User: How does a small protein grip a site made of greasy side chains and exposed backbone, which needs both nonpolar cover and hydrogen-bond partners? The target is deoxyuridine 5'-triphosphate nucleotidohydrolase from a Deltaproteobacteria bacterium, and the binder has 78 residues.

Target: MRRTAHPLALPRYMTPGAAGMDLAADVSADVVLRPGERRLVPTGLAVAIPAGYEGQVRPRSGLAHRDGLTLLNAPGTIDADYRGEVQVLLINLGRAPVRIRRGDRIAQLVVSPVVTIAWQEVENLPATARGNGGFGSTGSENGARARAPGATPGRGRSGARLRRAPRGGFGGPSEERSARGARAPHGAPRGIAPPEV

Starting binder: MAKEFTREELEKIARLVGKRFEATIKSMQQVKRPNMIMLAVGAIAESGQRFIIFIPRKPYPNPPEEQDRKWLEDIKKL

Predicted starting complex, target first:
């Protein structure tokens, strides 16, 4: 498909201390999200994330505050082996329609280290000074870990931002691991071997 | 403390990425993170595809030159 609109710039870190970089909507025509509507918005960008890291697609706080735009799956996780297009799953939780135009900054991308846990099944957890006490642990007498076998942390955390009306344009993130087997473009980073971990 | 990429290292990375992906390098940014530097290499493939490769540099107990060599070999595998 030929481009019918101006080329989008590559995103950049805007300052030496920036946590992430903004993602722009790569749409050929305006997209209007009505209240409650969700839409998968392309960015036209692919990323290669090194092993031991994940990409996170997050909302931009201004759009979330002003327009009620966020990502349905914030923060959207990008695994280190994903080579497809970064897409943003926007949702309008505001009360007015929001217009997204080509080049609007709809999300931010953060690359962050990630650890993989290994489960060890145990009969009892080791005692600690805190025990099962935490915020709001008012049920400690009754909830003292009887019958709470250890397996708990499901995998997966996913999920970011968005647009306001009148249309001035900001972006937010989304994530799906939709493109298992998605092919990179010609010469794209297929089989990128991140540093051995 | 992670050592910033030198200009020579950045030029080598640009050539490797450009050759491996048949792409034009458009940007290279080093950003400090706790205990490492993240290099973001922005490029456009001949197809027009925009992409960014993220490359970490960490301080290691071994000599930095040896760690850099392993890292450059890893890029060649991309």
């Amino acid at each position: 498909m030929r481009r019918t609109a101006h080329p989008l710039a590559l995103p950049r870190y805007m300052t030496p201390g920036a946590a992430g970089m903004d993602l722009a909507a790569d749409v050929s025509a305006d997209v209007v999200l009505r209240p409650g509507e969700r839409r998968l918005v392309p960015t036209g960008l692919a990323v290669a994330i090194p092993a031991g890291y994940e990409g996170q697609v997050r909302p931009r706080s201004g759009l979330a505050h002003r327009d009620g735009l966020t990502l349905l799956n914030a923060p959207g996780t990008i695994d280190a082996d994903y080579r497809g297009e970064v897409q943003v799953l926007l949702i309008n939780l505001g009360r007015a329609p929001v217009r997204i135009r080509r080049g609007d900054r709809i999300a931010q991308l953060v690359v962050s280290p990630v650890v993989t846990i290994a489960w060890q099944e145990v009969e009892n957890l080791p005692a600690t000074a805190r025990g099962n006490g935490g915020f709001g642990s008012t049920g400690s007498e009754n909830g003292a870990r009887a019958r709470a076998p250890g397996a708990t942390p499901g995998r997966g955390r996913s999920g970011a931002r968005l647009r306001r009306a009148p249309r001035g344009g900001f972006g937010g993130p989304s994530e799906e691991r939709s493109a298992r087997g998605a092919r990179a473009p010609h010469g794209a980073p297929r089989g990128i071997a991140p540093p051995e971990v | 403390m992670a050592k910033e990429f030198t200009r020579e290292e950045l030029e080598k990375i640009a050539r490797l990425v450009g050759k491996r992906f048949e792409a034009t390098i458009k940007s290279m940014q080093q950003v400090k993170r706790p205990n490492m530097i993240m290099l973001a290499v922005g490029a456009i493939a001949e197809s027009g595809q925009r992409f960014i490769i993220f490359i970490p540099r960490k301080p290691y107990p071994n000599p930095p030159e040896e760690q850099d060599r392993k890292w450059l070999e890893d890029i060649k595998k991309l």

Advisor: Every structure and outcome here is computed, not measured. The binder's third strand pairs with the target's, Arg50, Ile52 and Phe54 making backbone hydrogen bonds to target Ala46 and Ala48. Its first strand lies against the target loop carrying Leu10 and Tyr13, and its second reaches target Tyr53. Each variant is compared with the parent, the best design so far.

User: What does E65L do, in a binder loop?

Advisor: The variant ranks level with the parent. Glu65 has no lasting contact, while leucine touches target Asp81. A nonpolar side chain probably gains little against a charged one, and the mutation is not kept.

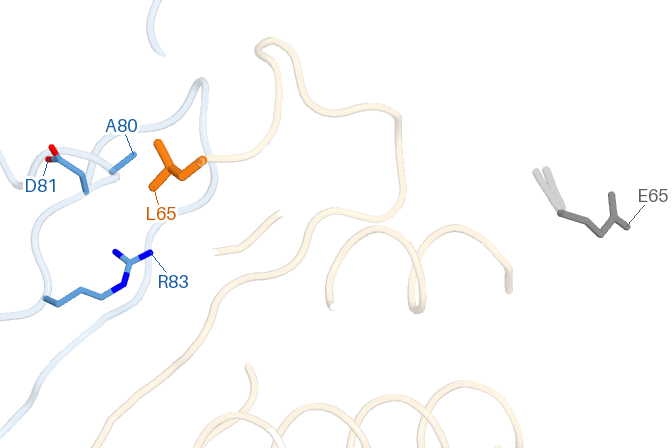
E65L near target Asp81 and Arg83, old binder overlaid on the new pose, with the old side chain gray, the new orange and target residues blue. Only one of the repeated predictions is pictured each time, with dashes for its possible hydrogen bonds; the description keeps to bonds found in a majority of the models.

User: And S47E, in another loop?

Advisor: It is expected neither to help nor to hurt. Neither serine nor glutamate holds on to the target, so the added charge has no evident partner there.

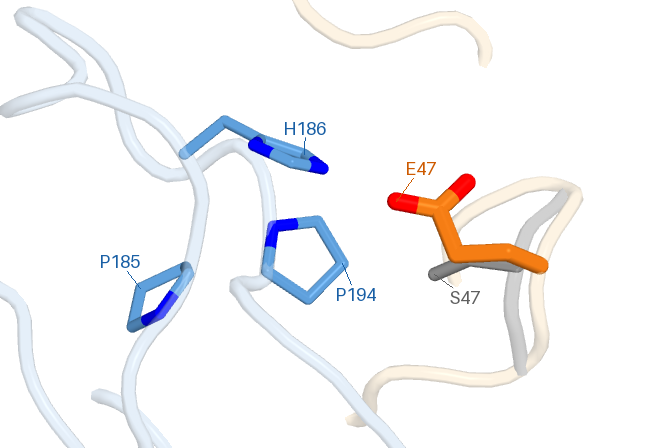
S47E with target Pro185, His186 and Pro194.

User: What about the loop mutations E46D and L78Q together?

Advisor: The ranking is about the same. Binder position 46 stays out of the interface. Unlike leucine, the terminal Gln78 touches target Asp81 and hydrogen-bonds to Arg83, and the pose shifts, bringing binder Trp71 against target Pro50. Exposed hydrogen bonds compete with water, which may limit their value. The parent stays.

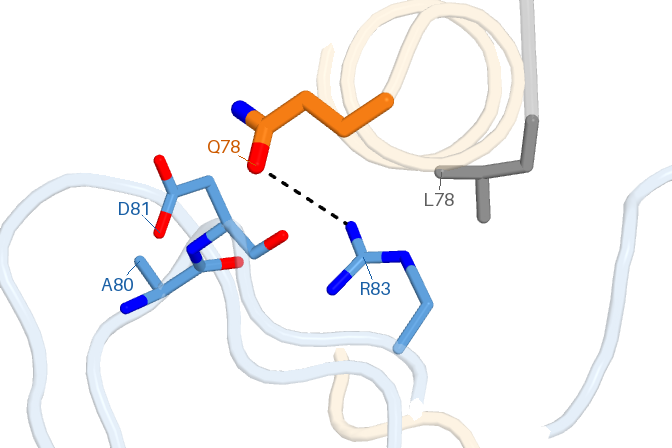
L78Q near target Asp81 and Arg83, with the old binder overlaid on the new pose.

User: How do A40S and F54L fare, in the second and third strands?

Advisor: They leave the ranking essentially unchanged. Binder Ser40, like alanine, only grazes target Tyr13 and Met21. Leu54 keeps the backbone pairing and phenylalanine's contacts with target Val47, Pro50 and Val111, but loses Met21 and Leu109. In the shifted pose binder Ile52 gains target Val47, perhaps compensating. Neither mutation is kept.

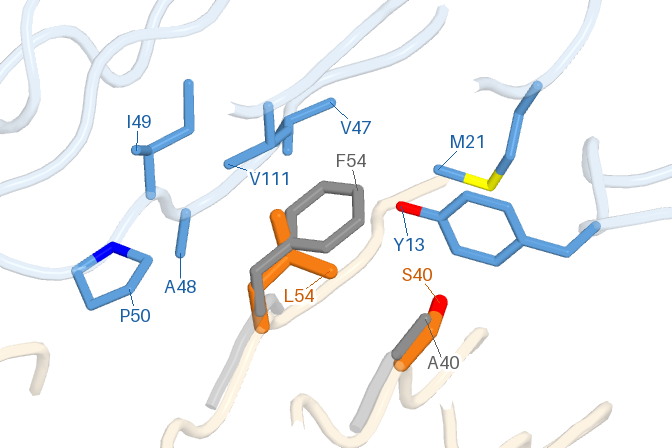
F54L and A40S among target Tyr13, Met21, Val47, Pro50 and Val111.

User: What happens with R20E, in the first helix?

Advisor: Reversing this charge makes no real difference to the ranking. The pose shifts, but neither side chain consistently touches the target.

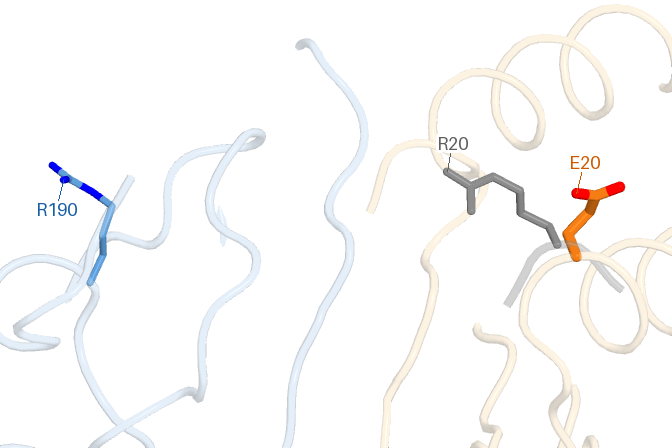
R20E with target Arg190.

User: And R20Y at the same position?

Advisor: This also ties with the parent. Tyrosine finds no partner either, though the pose moves and binder Trp71 meets target Pro50. Position 20 seems indifferent to these chemistries, and arginine stays.

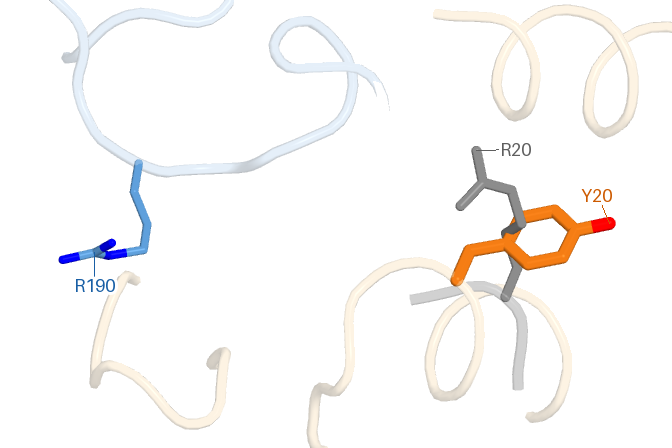
R20Y with target Arg190.

User: What comes of V31R in the first strand with A45P in the second?

Advisor: The variant ranks far lower, and its placement on the target becomes unreliable. In the parent, binder Val31 rests against target Tyr13, while Ala45 lies outside the interface. Arginine may fit that nonpolar contact poorly, and proline, lacking a backbone NH, may disrupt the strand. Either could be responsible, and both are dropped.

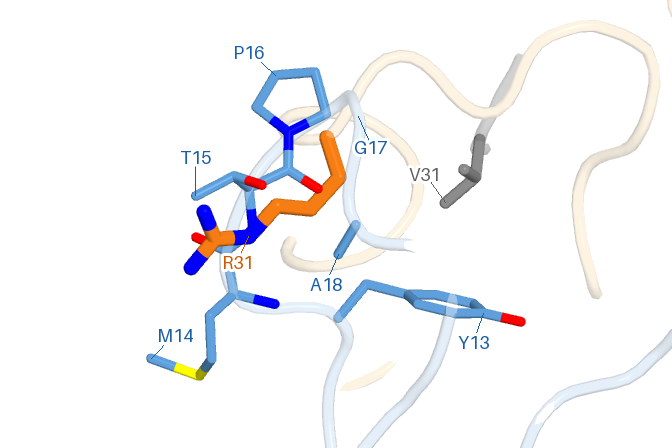
V31R near target Tyr13, Met14 and Ala18, with the variant overlaid on the parent's pose.

User: How about K26L, in the first strand?

Advisor: It ranks alongside the parent. Both side chains lean on target Leu10, although the pose shifts. Lysine's carbon chain presumably supplies enough nonpolar surface already, and it stays.

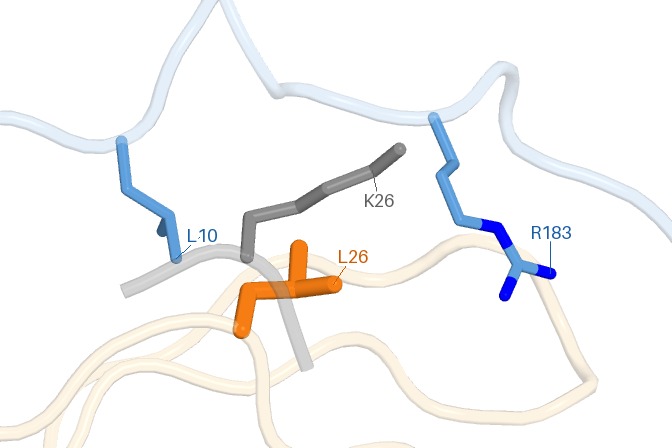
K26L with target Leu10 and Arg183.

User: What do F51I in the third strand and P63K in a loop do?

Advisor: Together they are expected to help, and the variant becomes the parent. Binder Phe51 sits against target Ala46, whereas isoleucine only brushes Leu10, Leu45 and Ala46. Position 63 makes no lasting contact either way. Elsewhere, binder Phe21 gains target Ala48, Gln49 gains Ala46, and Leu78 gains Pro50. A smaller, strand-favoring residue may let the binder settle closer, but neither mutation is tested alone.

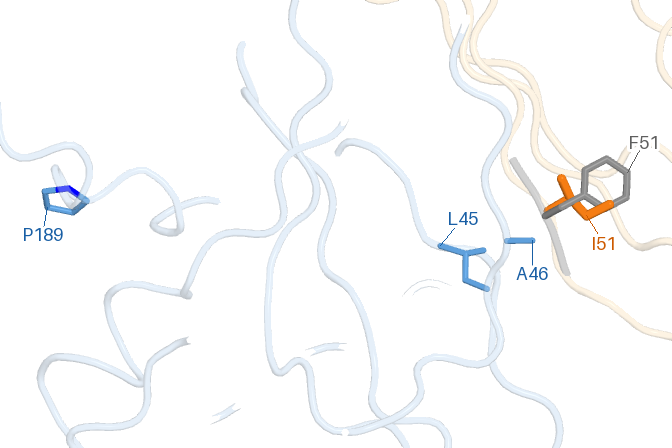
F51I with target Leu45, Ala46 and Pro189.

User: And L78Y, at the binder's end?

Advisor: The ranking holds steady. Tyrosine keeps leucine's contact with target Pro50 and its backbone hydrogen bond to Arg83, and adds Ala48. Binder Ile52 also reaches target Leu10. These additions bring no clear advantage, so leucine remains.

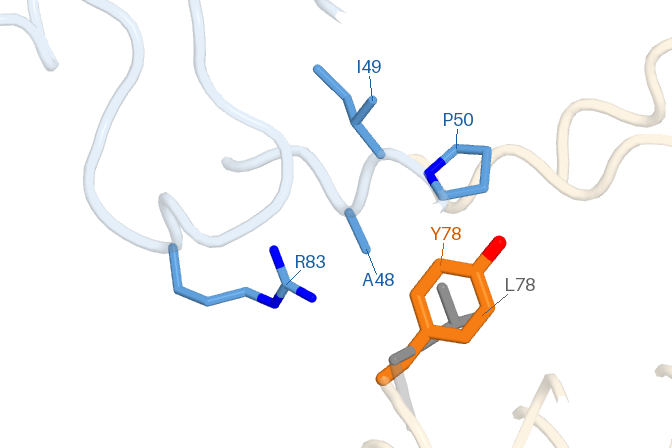
L78Y with target Ala48, Pro50 and Arg83.

User: What about P56M, in the third strand?

Advisor: This variant ranks higher and takes over as parent. Methionine touches target Pro50 and Tyr53, as proline does, but its neighbors rearrange. Binder Met38 leaves target Tyr53 for Tyr13 and Val111, and binder Ile52 gains target Leu10. A longer, flexible side chain may cover the Tyr53 patch well enough to free Met38, and removing proline may also relax the strand.

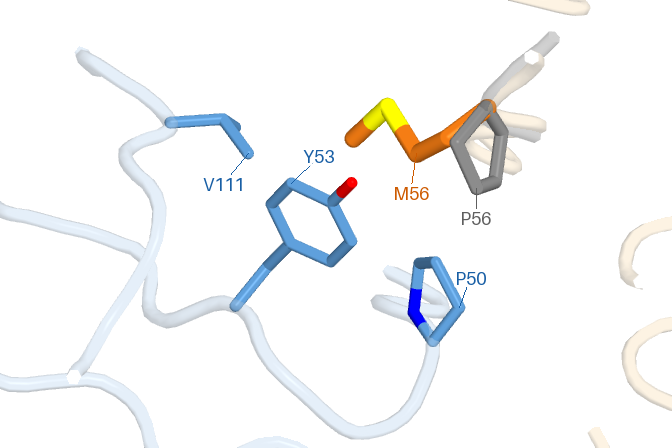
P56M with target Pro50, Tyr53 and Val111.

User: How does K26H compare?

Advisor: It comes out about even and is not adopted. Histidine rests on target Leu10, just as lysine and leucine do, suggesting that this contact accepts varied side chains.

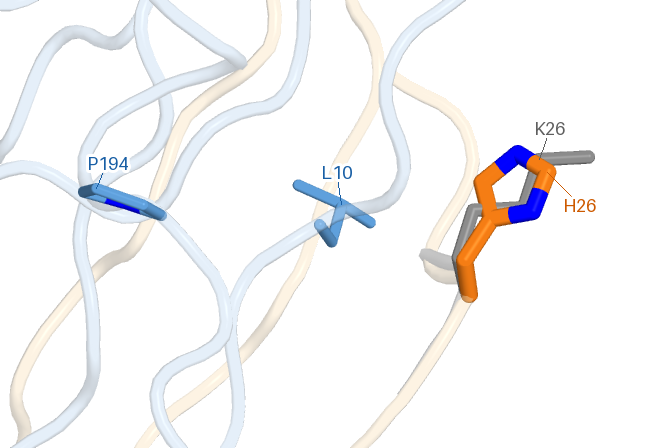
K26H with target Leu10 and Pro194.

User: What follows from L10D and K70L, one in each helix?

Advisor: The pair is expected to hurt badly. Binder Lys70 hydrogen-bonds to the backbone of target Ala51, which a leucine side chain cannot do. Nearby, binder Asp74 loses target Pro50, and Leu78 loses Ala48 and Ile49, suggesting that this end loosens. Binder position 10 is outside the interface in both designs, but aspartate could destabilize its helix. The blame cannot be divided, and the parent stands.

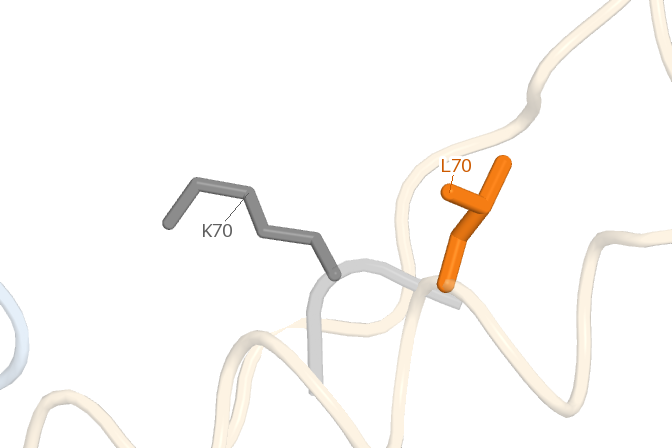
K70L, with the old binder overlaid on the new pose and no target residue near enough to draw.

User: And Q49M with M56P, both in the third strand?

Advisor: That variant ranks lower and is set aside. Binder Met49 lies along target Gly44, Leu45 and Ala46, but lacks glutamine's hydrogen bond to the Gly44 backbone. Pro56 still touches target Pro50 and Tyr53, while binder Met38 returns to Tyr53, abandoning Tyr13 and Val111, and binder Ala40 loses Tyr13. Undoing P56M plausibly explains some of the drop, leaving Q49M's share unknown.

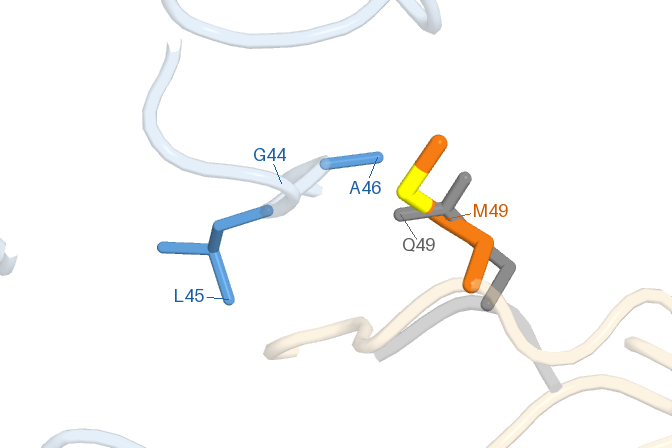
Q49M with target Gly44, Leu45 and Ala46.

User: What about R33L in the first strand with I51M in the third?

Advisor: These are expected to hurt, so neither is kept. Binder Arg33 hydrogen-bonds to the backbone of target Ala18, and leucine loses that contact. Met51 skims the same target residues as isoleucine. Binder Ile52 loses target Leu10, while Leu78's backbone gains a bond to target Arg83. The missing arginine bond is a plausible cause, though methionine may also suit the strand less.

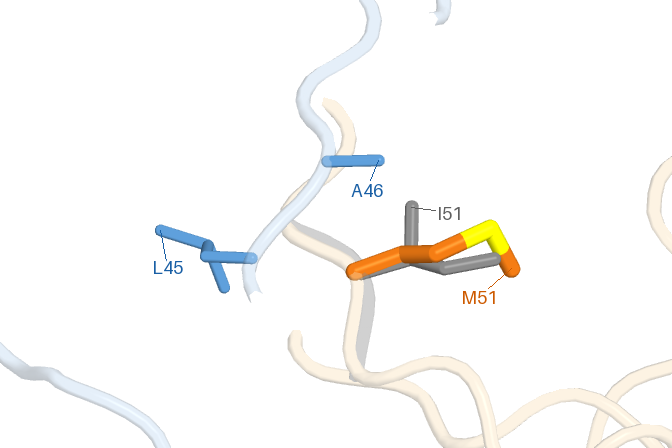
I51M with target Leu45 and Ala46.

User: How do F21Y in the first helix and I52L in the third strand fare?

Advisor: The variant ranks far lower, with no dependable binding arrangement predicted. In the parent, binder Phe21 touches target Ala48. Ile52 nestles against target Leu10, Pro11 and Leu45, and its backbone pairs with Ala46 and Ala48. Tyrosine might bury a hydroxyl without a partner, or leucine's different branching might unsettle the paired strand. The two cannot be separated, and both are discarded.

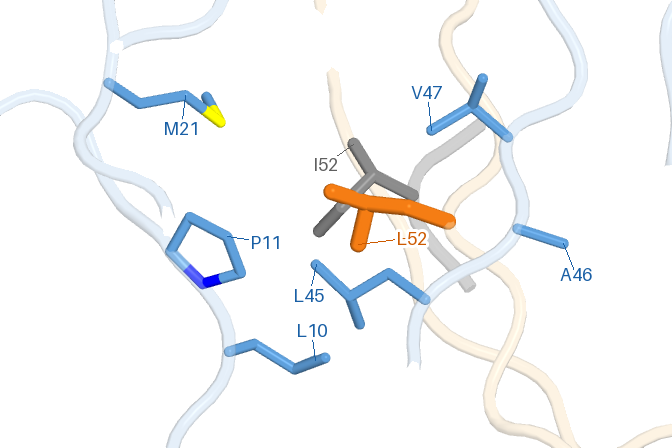
I52L among target Leu10, Pro11, Met21, Leu45 and Val47.

User: And K58R, in a loop?

Advisor: It ranks much like the parent, which stays. Lysine only just reaches target Tyr53, whereas arginine hydrogen-bonds to it. That bond may do little more than replace one to water.

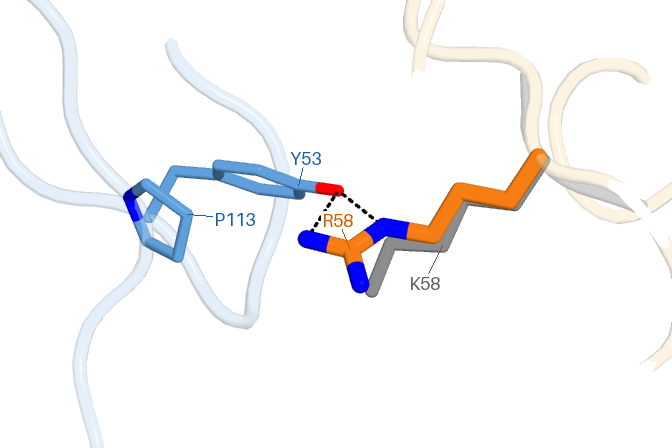
K58R with target Tyr53 and Pro113.

User: Which design is best overall?

Advisor: The one carrying F51I, P56M and P63K. It ranks far higher than the start, and its interface is predicted with confidence.

Final binder: MAKEFTREELEKIARLVGKRFEATIKSMQQVKRPNMIMLAVGAIAESGQRIIIFIMRKPYPNKPEEQDRKWLEDIKKL

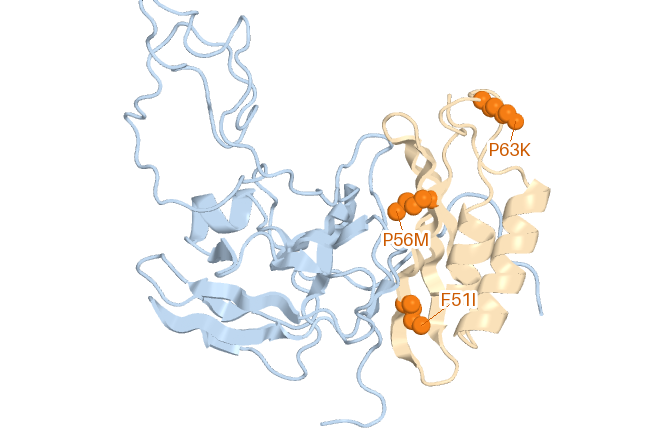
The final complex, target pale blue and binder pale orange, with side chains that differ from the start as orange spheres.

User: What does this target want from a binder?

Advisor: The predictions favor a strand whose positions 50, 52 and 54 pair with the backbone of target Ala46 and Ala48, surrounded by nonpolar side chains. Binder Ile52 covers target Leu10, Pro11 and Leu45, and Phe54 covers Met21, Val47, Leu109 and Val111, though leucine is tolerated there alongside A40S. Methionine is preferred to proline at binder position 56, against target Pro50 and Tyr53, the only gain traced to a single mutation. Binder Val31 and Met38 cover target Tyr13, and isoleucine at 51 is favored in combination with Lys63.

Around this core, the favored design offers hydrogen-bond donors to the target backbone from binder Gln29, Arg33, Gln49, Arg50 and Lys70. Binder positions 20, 26 and 78 accept varied side chains, and extra peripheral hydrogen bonds bring little predicted benefit.

The predictions argue against nonpolar replacements at binder positions 33, 49 and 70, arginine at 31, proline at 45, aspartate at 10, and even the conservative-looking F21Y and I52L. Each of these warnings comes from a double mutation, so the individual culprits remain uncertain.